# Tuning a minibinder against RecO, swap by swap

The target is the DNA repair protein RecO from Coriobacteriales: MAPRGTYRTKAIVVDRRTRLKEQDLILVLLAEDGSEKSVVAKGALKPGGRLAARVDFFGETDFLLARGRSLDVVAEASSTNAHLAIRGDLARMSAASAICEVARLTCFADVRDPFLYPICSRALCACEEAGDQGHLDLVAAAYALKVLAHGGWRPELRFCTSCGDEDVAFFSVASGGMLCASCAKDVAGAREMGRSGRLWLAALLQSTFDELLSAPIDVGTSTELVSLVHVWCATHLDARLRAFEFMLSM

The starting design is a 64-residue minibinder: MTRAERIYAGLVRSGRRRLGDLTPEEAERAIARIEEEFLDKLPEEEQAILRRAMERVLEEVRSK

Backbone model:
Amino acid sequence: MAPRGTYRTKAIVVDRRTRLKEQDLILVLLAEDGSEKSVVAKGALKPGGRLAARVDFFGETDFLLARGRSLDVVAEASSTNAHLAIRGDLARMSAASAICEVARLTCFADVRDPFLYPICSRALCACEEAGDQGHLDLVAAAYALKVLAHGGWRPELRFCTSCGDEDVAFFSVASGGMLCASCAKDVAGAREMGRSGRLWLAALLQSTFDELLSAPIDVGTSTELVSLVHVWCATHLDARLRAFEFMLSM
Amino acid sequence: MTRAERIYAGLVRSGRRRLGDLTPEEAERAIARIEEEFLDKLPEEEQAILRRAMERVLEEVRSK
């Protein structure tokens, strides 16, 4: 029986930071209902503390949280899936960190969105399953593009965003998708994009993570996709995406 | 293979550009970015393992 002023939720730890003076952990959680929770695990780093081992970055954890004034307080935690293979190498960690970065920017306190938890959970599992950098890139890019599309930033891939023409040849992040050659002349930053690029963006939106993990891809192509999705997210979320930048610099 | 050995192998062979192929100055900058992005977010035991792995990469790069 949970004490009064407490509540339970399953959540993904999408950020984990040390507050050294108090030996606390500060966590940002994506809760199962899709809302953001900022919480503190008090004294978790003190000798003999058991809580730190249960609230791993990238991990899925059942929480008992006590309502606080600014941060809720972790009363209990029981790990349900630590996603241990993610921390097995730097490539997996960087893709998962980029996923968590987008998650943090797309969930909000007291705003429920049941789409967000399952897709983030599946993307982190896919980071464990991916066999190489190209597939890690596809997972991170697809997660980010799917979530932004869900939130209202779906790229238009079939019709010119300016005039509606079907004969599209350029892509503009600022315009929200494809442009015909005529309209592209008036848009700074519009970049030529052929059928292959459009098919990959459509696949990122429409394919399951299982399908993406099975698709052949080279690192050159996956790097271009991550680079484009990074600009898409940075532009439409109006944010600097440090984890995405790190993943690309690897 | 130990966890430290896996992290070391990942740092040397990871991603788009292997850390082991960098100049010492580039490697130092890359290590600083890894520390900034991840180190504080990992359990203390894993922080120590990552630091040792990065020290080994830097030692390898400097010995070229």

The site on RecO combines a hydrophobic patch (Leu90, Met93, Phe246 and Met250) with charged residues such as Asp15 and Arg87. The three-helix binder lays its first two helices on the patch, while its third reaches Arg87.

All structures and binding effects here are model predictions, not experimental findings. Each mutant is built on and compared with the template, the best design so far. Swaps always refer to the binder.

## R6L + E44M

Problem: True or false: with R6L + E44M, the binder is predicted to bind less well than the template.

Solution: True, it is predicted to bind less well. The binder's Arg6, in helix 1, only grazes the target's Gly88, and Leu6 makes no lasting contact. Position 44 stays off the target either way. Contacts explain little here, though trading two charges for exposed hydrophobic groups may be unfavorable.

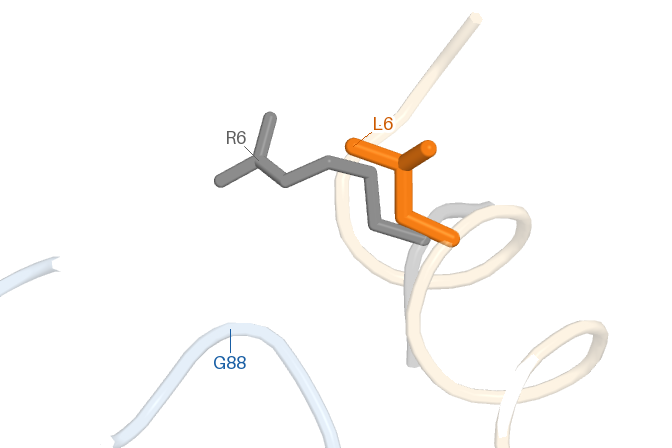
R6L beside the target's Gly88, with the old side chain gray, the new one orange and the target blue. The close-ups each come from a single predicted structure, whose polar contacts are dashed; the description keeps to bonds found in a majority of the models.

## R16G + P43I

Problem: Rate R16G + P43I as a modification to predicted binding.

Solution: Very harmful, most likely, and no reliable pose emerges. The binder's Arg16, in helix 1, forms a salt bridge with the target's Asp137, hydrogen-bonds to Thr223 and the backbone of Met247 and Leu248, and rests against Gln133. Glycine has no side chain to do this work. The binder's loop residue Pro43 only skims RecO, but its swap may contribute.

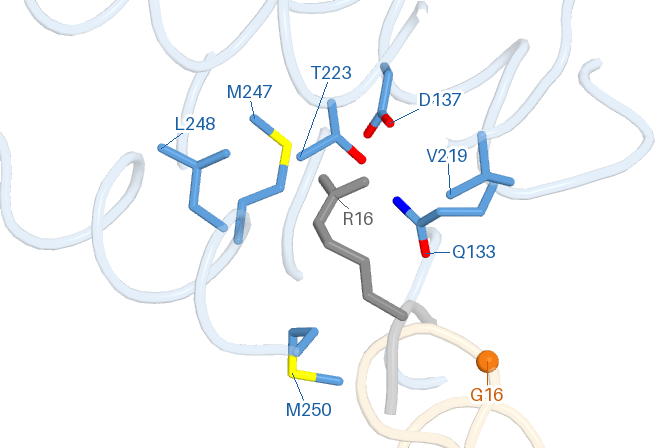
R16G laid onto the template's pose, near the target's Gln133, Asp137 and Thr223.

## R16K + E46P

Problem: Is the R16K + E46P mutant predicted to retain less affinity than the template?

Solution: Yes, far less is predicted, and its placement is uncertain. Lysine keeps the charge but lacks arginine's broad array of hydrogen-bond donors. Meanwhile, proline removes the salt bridge from the binder's Glu46 to the target's Arg87 and may distort helix 3. Either swap could be responsible.

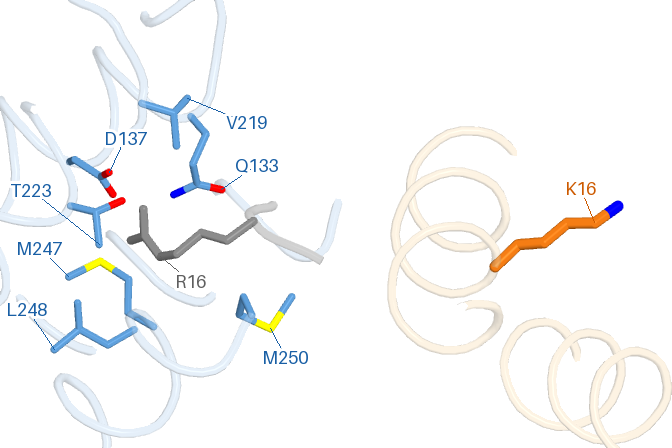
R16K overlaid on the template's pose, with the target's Asp137, Thr223 and Met247.

## F38L + E44Y

Problem: Weaker or stronger in the model: the binder with F38L + E44Y?

Solution: Neither; predicted binding is about the same. The binder's Phe38, in helix 2, nestles against the target's Leu90, Met93, Ser94, Ser97 and Phe246. Leucine keeps only Met93 and Phe246, which suggests that a smaller hydrophobic group can suffice. Tyr44 stays clear of RecO, and the template is unchanged.

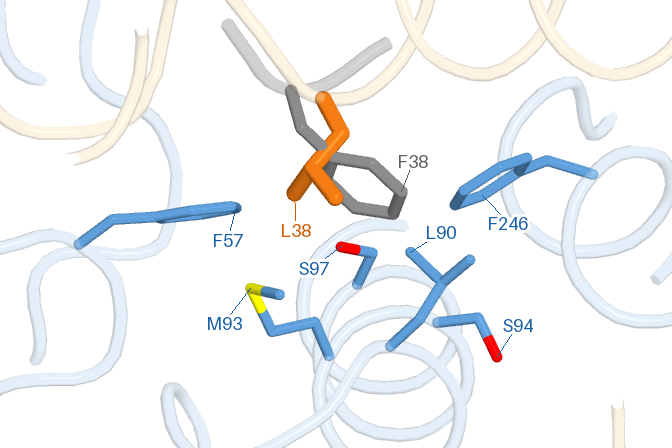
F38L among the target's Leu90, Met93 and Phe246.

## R16E + R17L

Problem: True or false: R16E + R17L lowers predicted binding relative to the template.

Solution: True, the predicted drop is large, with no dependable pose. In the template's arrangement, the binder's Glu16 would face the target's Asp137, probably turning attraction into repulsion. The binder's Arg17 bonds to the target's Met250 through its backbone, which leucine could in principle also do.

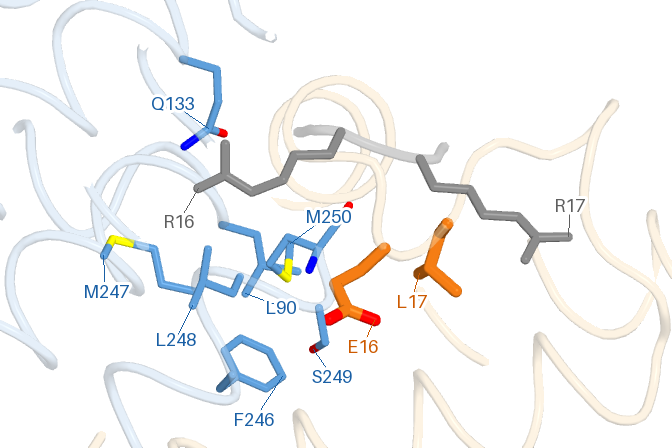
R16E + R17L laid onto the template's pose, near the target's Gln133, Leu248 and Met250.

## R16Y + D40S

Problem: How does R16Y + D40S rate for predicted binding?

Solution: Very harmful, most likely; the model cannot place it confidently. Tyrosine is large but uncharged, so it cannot replace the salt bridge to the target's Asp137. Shortening the binder's Asp40, in helix 2, may also cost its hydrogen bond to the target's Thr18.

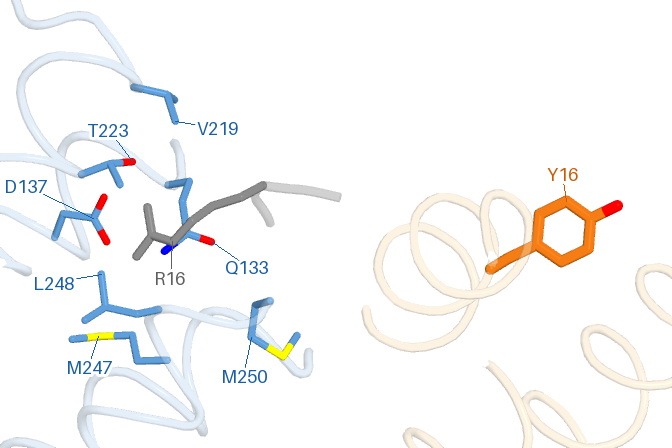
R16Y overlaid on the template's pose, beside the target's Gln133, Asp137 and Thr223.

## D40E + L42V

Problem: Is D40E + L42V expected to leave less affinity than the template has?

Solution: Yes, much less is expected. The binder's longer Glu40 loses the hydrogen bond to the target's Thr18. In the neighboring binder loop, Leu42 brushes the target's Arg16, Arg87 and Met93, while valine no longer reaches Arg87. These small changes do not fully explain so large a drop.

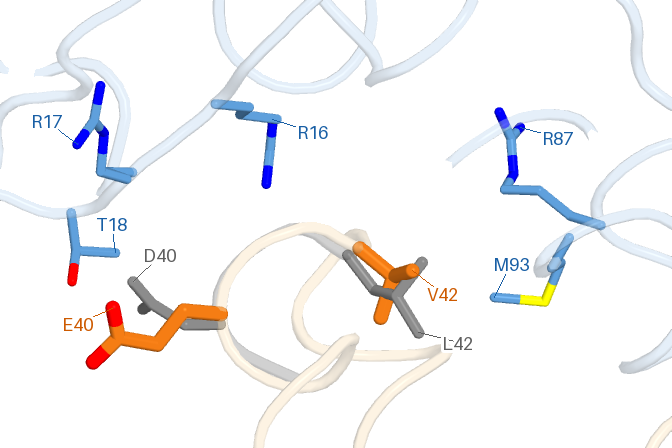
D40E + L42V near the target's Arg16, Thr18, Arg87 and Met93.

## R16Q + L42M

Problem: Weaker or stronger, by prediction: the binder with R16Q + L42M?

Solution: Far weaker in the model, without a trustworthy pose. Glutamine can hydrogen-bond but lacks arginine's reach and charge, while Met42 alters a light contact. Every mutant replacing the binder's Arg16 has fared badly, suggesting that this pose depends on it, although each carries another swap.

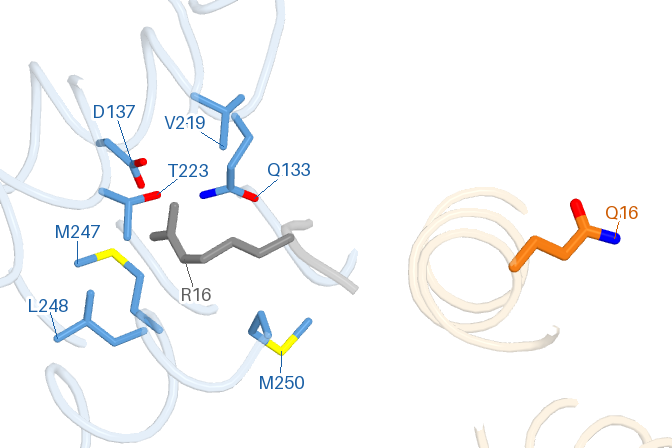
R16Q laid onto the template's pose, with the target's Asp137, Thr223 and Leu248.

## I7H + F38H

Problem: True or false: with I7H + F38H, modelled binding falls below the template's.

Solution: True, it is modelled far below, and no clear pose is found. Histidine puts a polar ring at binder position 38, facing the target's Met93 and Phe246. Since leucine is tolerated there, lost hydrophobicity is a plausible cause. Replacing the binder's Ile7, which skims the target's Arg87 and Gly88, could also matter.

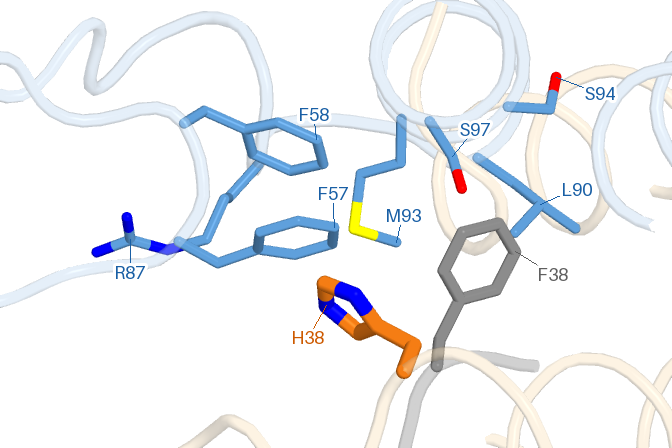
F38H overlaid on the template's pose, among the target's Phe57, Leu90 and Met93.

## I7M + R29A

Problem: Rate the predicted effect of I7M + R29A on binding.

Solution: Beneficial, most likely. Where the binder's Ile7 hardly meets RecO, the longer, flexible Met7 extends from helix 1 to lie against the target's Asp89. Position 29 has no lasting contact before or after, though alanine may stabilize helix 2. The credit cannot be divided, and both swaps enter the template.

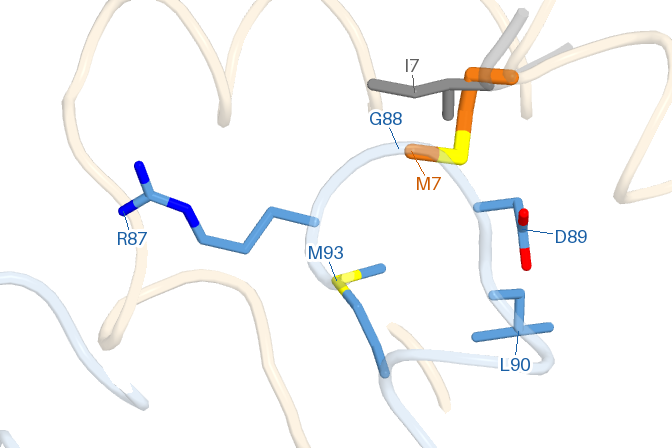
I7M beside the target's Arg87, Gly88 and Asp89.

## S14A + E46K

Problem: Does S14A + E46K retain less predicted affinity than the new template?

Solution: Yes, it is predicted to retain far less, and the pose is unreliable. The binder's Glu46 pairs with the target's Arg87, so lysine would likely be repelled. Alanine also removes the hydroxyl of the binder's Ser14, which lightly touches the target's Met250.

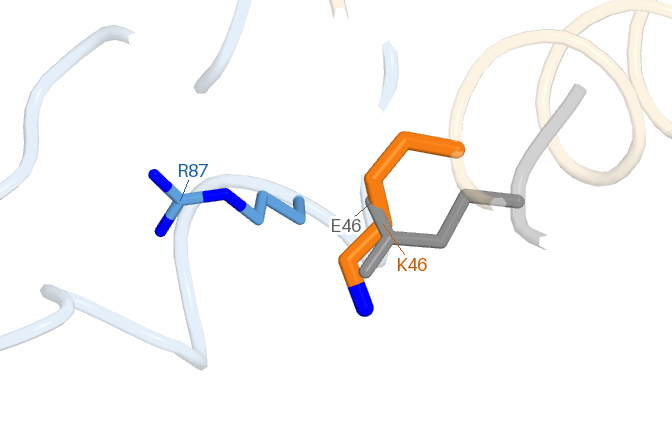
E46K next to the target's Arg87.

## L42I + E46D

Problem: Is the binder with L42I + E46D predicted to be weaker or stronger?

Solution: Weaker, the model says. The binder's Asp46 keeps the salt bridge to the target's Arg87, but both it and Ile42 lose their predecessors' packing against that arginine. The binder's Leu11 also leaves the target's Leu90. Charge alone seems insufficient without a close fit.

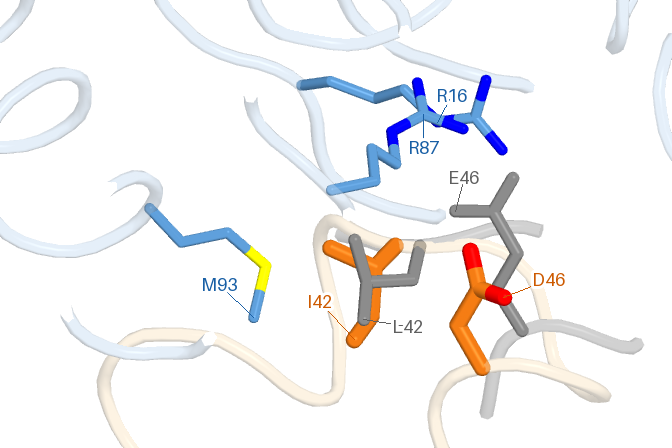
L42I + E46D near the target's Arg16, Arg87 and Met93.

## R17Y + R33I

Problem: True or false: the R17Y + R33I mutant is expected to bind less well than the template.

Solution: True, it is expected to bind much less well, with no convincing pose. The binder's Arg33, in helix 2, lies on the target's Phe246 and hydrogen-bonds to Ser249, a bond isoleucine's side chain cannot make. Tyr17 might also disturb the backbone bond to the target's Met250.

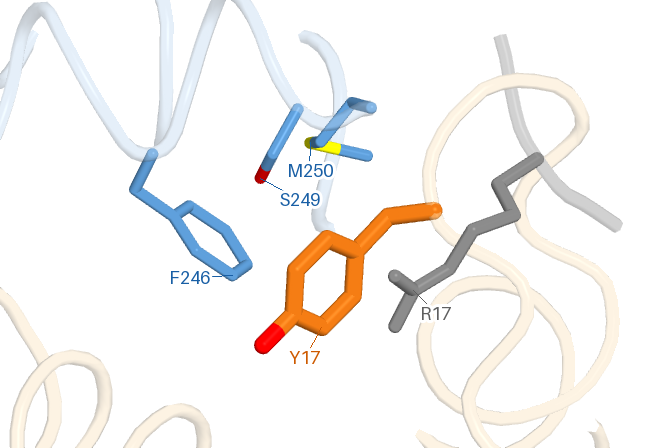
R17Y with the target's Phe246, Ser249 and Met250.

## R18K + P43S

Problem: Rate R18K + P43S as a change to modelled binding.

Solution: Most likely beneficial. Binder position 18 makes no lasting contact either way, and Ser43, like the proline, only grazes the target's Arg16. However, the binder's Leu42 now settles on the target's Met93, perhaps because the loop is freer. The gain comes despite the binder's Glu46 nearing the target's like-charged Asp56. Both swaps are kept.

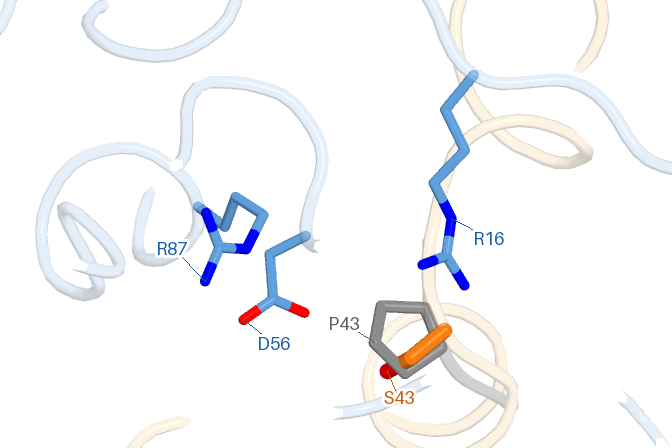
P43S near the target's Arg16, Asp56 and Arg87.

## R3E + D40P

Problem: Is R3E + D40P predicted to hold less affinity than the updated template?

Solution: Yes, far less by prediction, and no firm pose emerges. The binder's Arg3, early in helix 1, skims the target's Leu84, Arg87 and Gly88, where an acid seems reasonable. Asp40 now touches RecO only lightly, but proline may disrupt the end of the binder's helix 2.

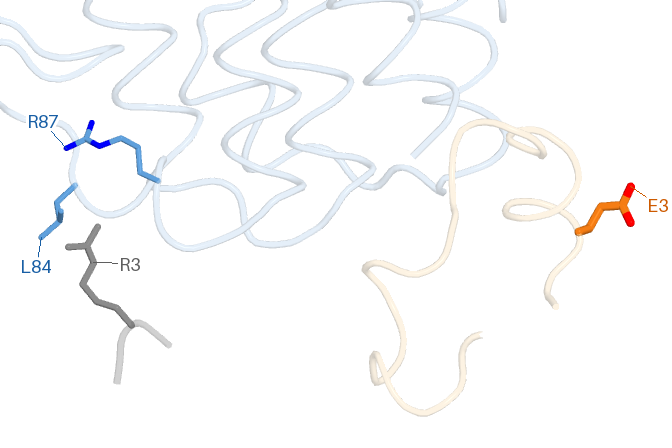
R3E laid onto the template's pose, beside the target's Leu84 and Arg87.

## R3E + D21G

Problem: Weaker or stronger, as computed: the binder with R3E + D21G?

Solution: Stronger, as computed, and both swaps join the template. The binder's Glu3 rests on the target's Leu84 and removes a positive charge near Arg87, while loop position 21 stays off RecO. This points to proline as the previous mutant's likely problem.

The pose also shifts. The binder's Met7 moves from the target's Asp89 to Arg87, and its Leu11 gains packing and a backbone hydrogen bond with the target's Gly88. The binder's Arg16 lets go of the target's Gln133 and Asp137.

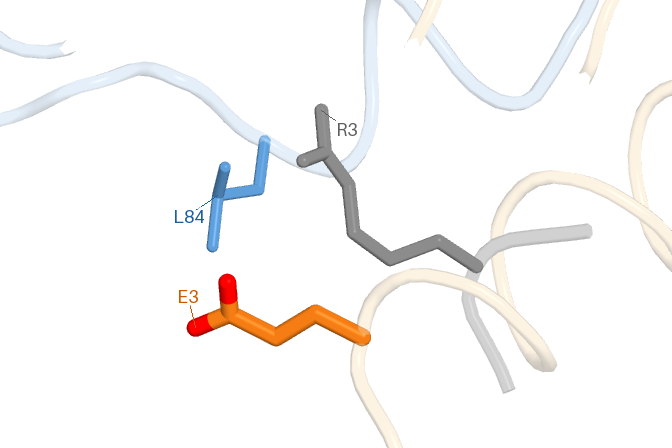
R3E by the target's Leu84, with the old binder laid onto the new pose.

## What RecO wants from a binder

The best design carries R3E + I7M + R18K + D21G + R29A + P43S. It has a confidently modelled interface and is predicted to bind far better than the start.

Its sequence is: MTEAERMYAGLVRSGRRKLGGLTPEEAEAAIARIEEEFLDKLSEEEQAILRRAMERVLEEVRSK

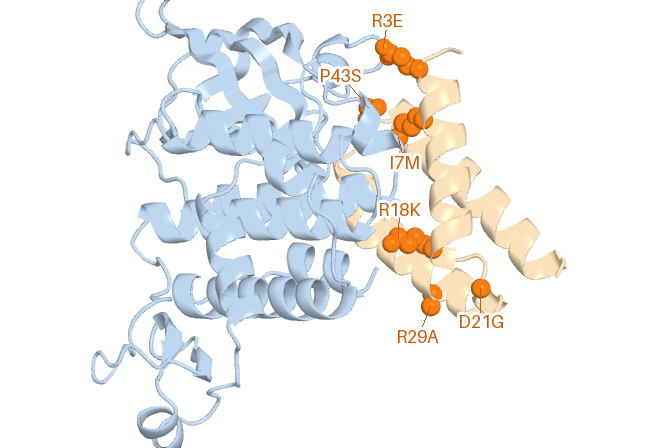
The final complex, with RecO pale blue, the binder pale orange and the changed side chains as orange spheres.

The predictions favor hydrophobic side chains at binder positions 11, 34, 38 and 54, covering the target's patch around Leu90, Met93 and Phe246. Position 38 appears to accept phenylalanine or leucine. The binder's Met7, Leu42 and Glu46 surround the target's Arg87, where both reach and complementary charge seem useful.

Around the patch, the favored design matches charges. Its Arg17 and Lys41 pair with the target's Asp89 and Asp15, and its Glu36 and Glu37 with Arg242. Long hydrogen-bond donors also fit: the binder's Arg33 reaches the target's Ser249, and its Lys18 now meets Gln133 and Met250. The binder's Arg16 looks important in the starting pose but has no steady contact in the final one.

Although swaps were only tried in pairs, the predictions argue against a polar ring at binder position 38, a positive charge at 46, β-branched residues at 42, and proline at 40 or 46.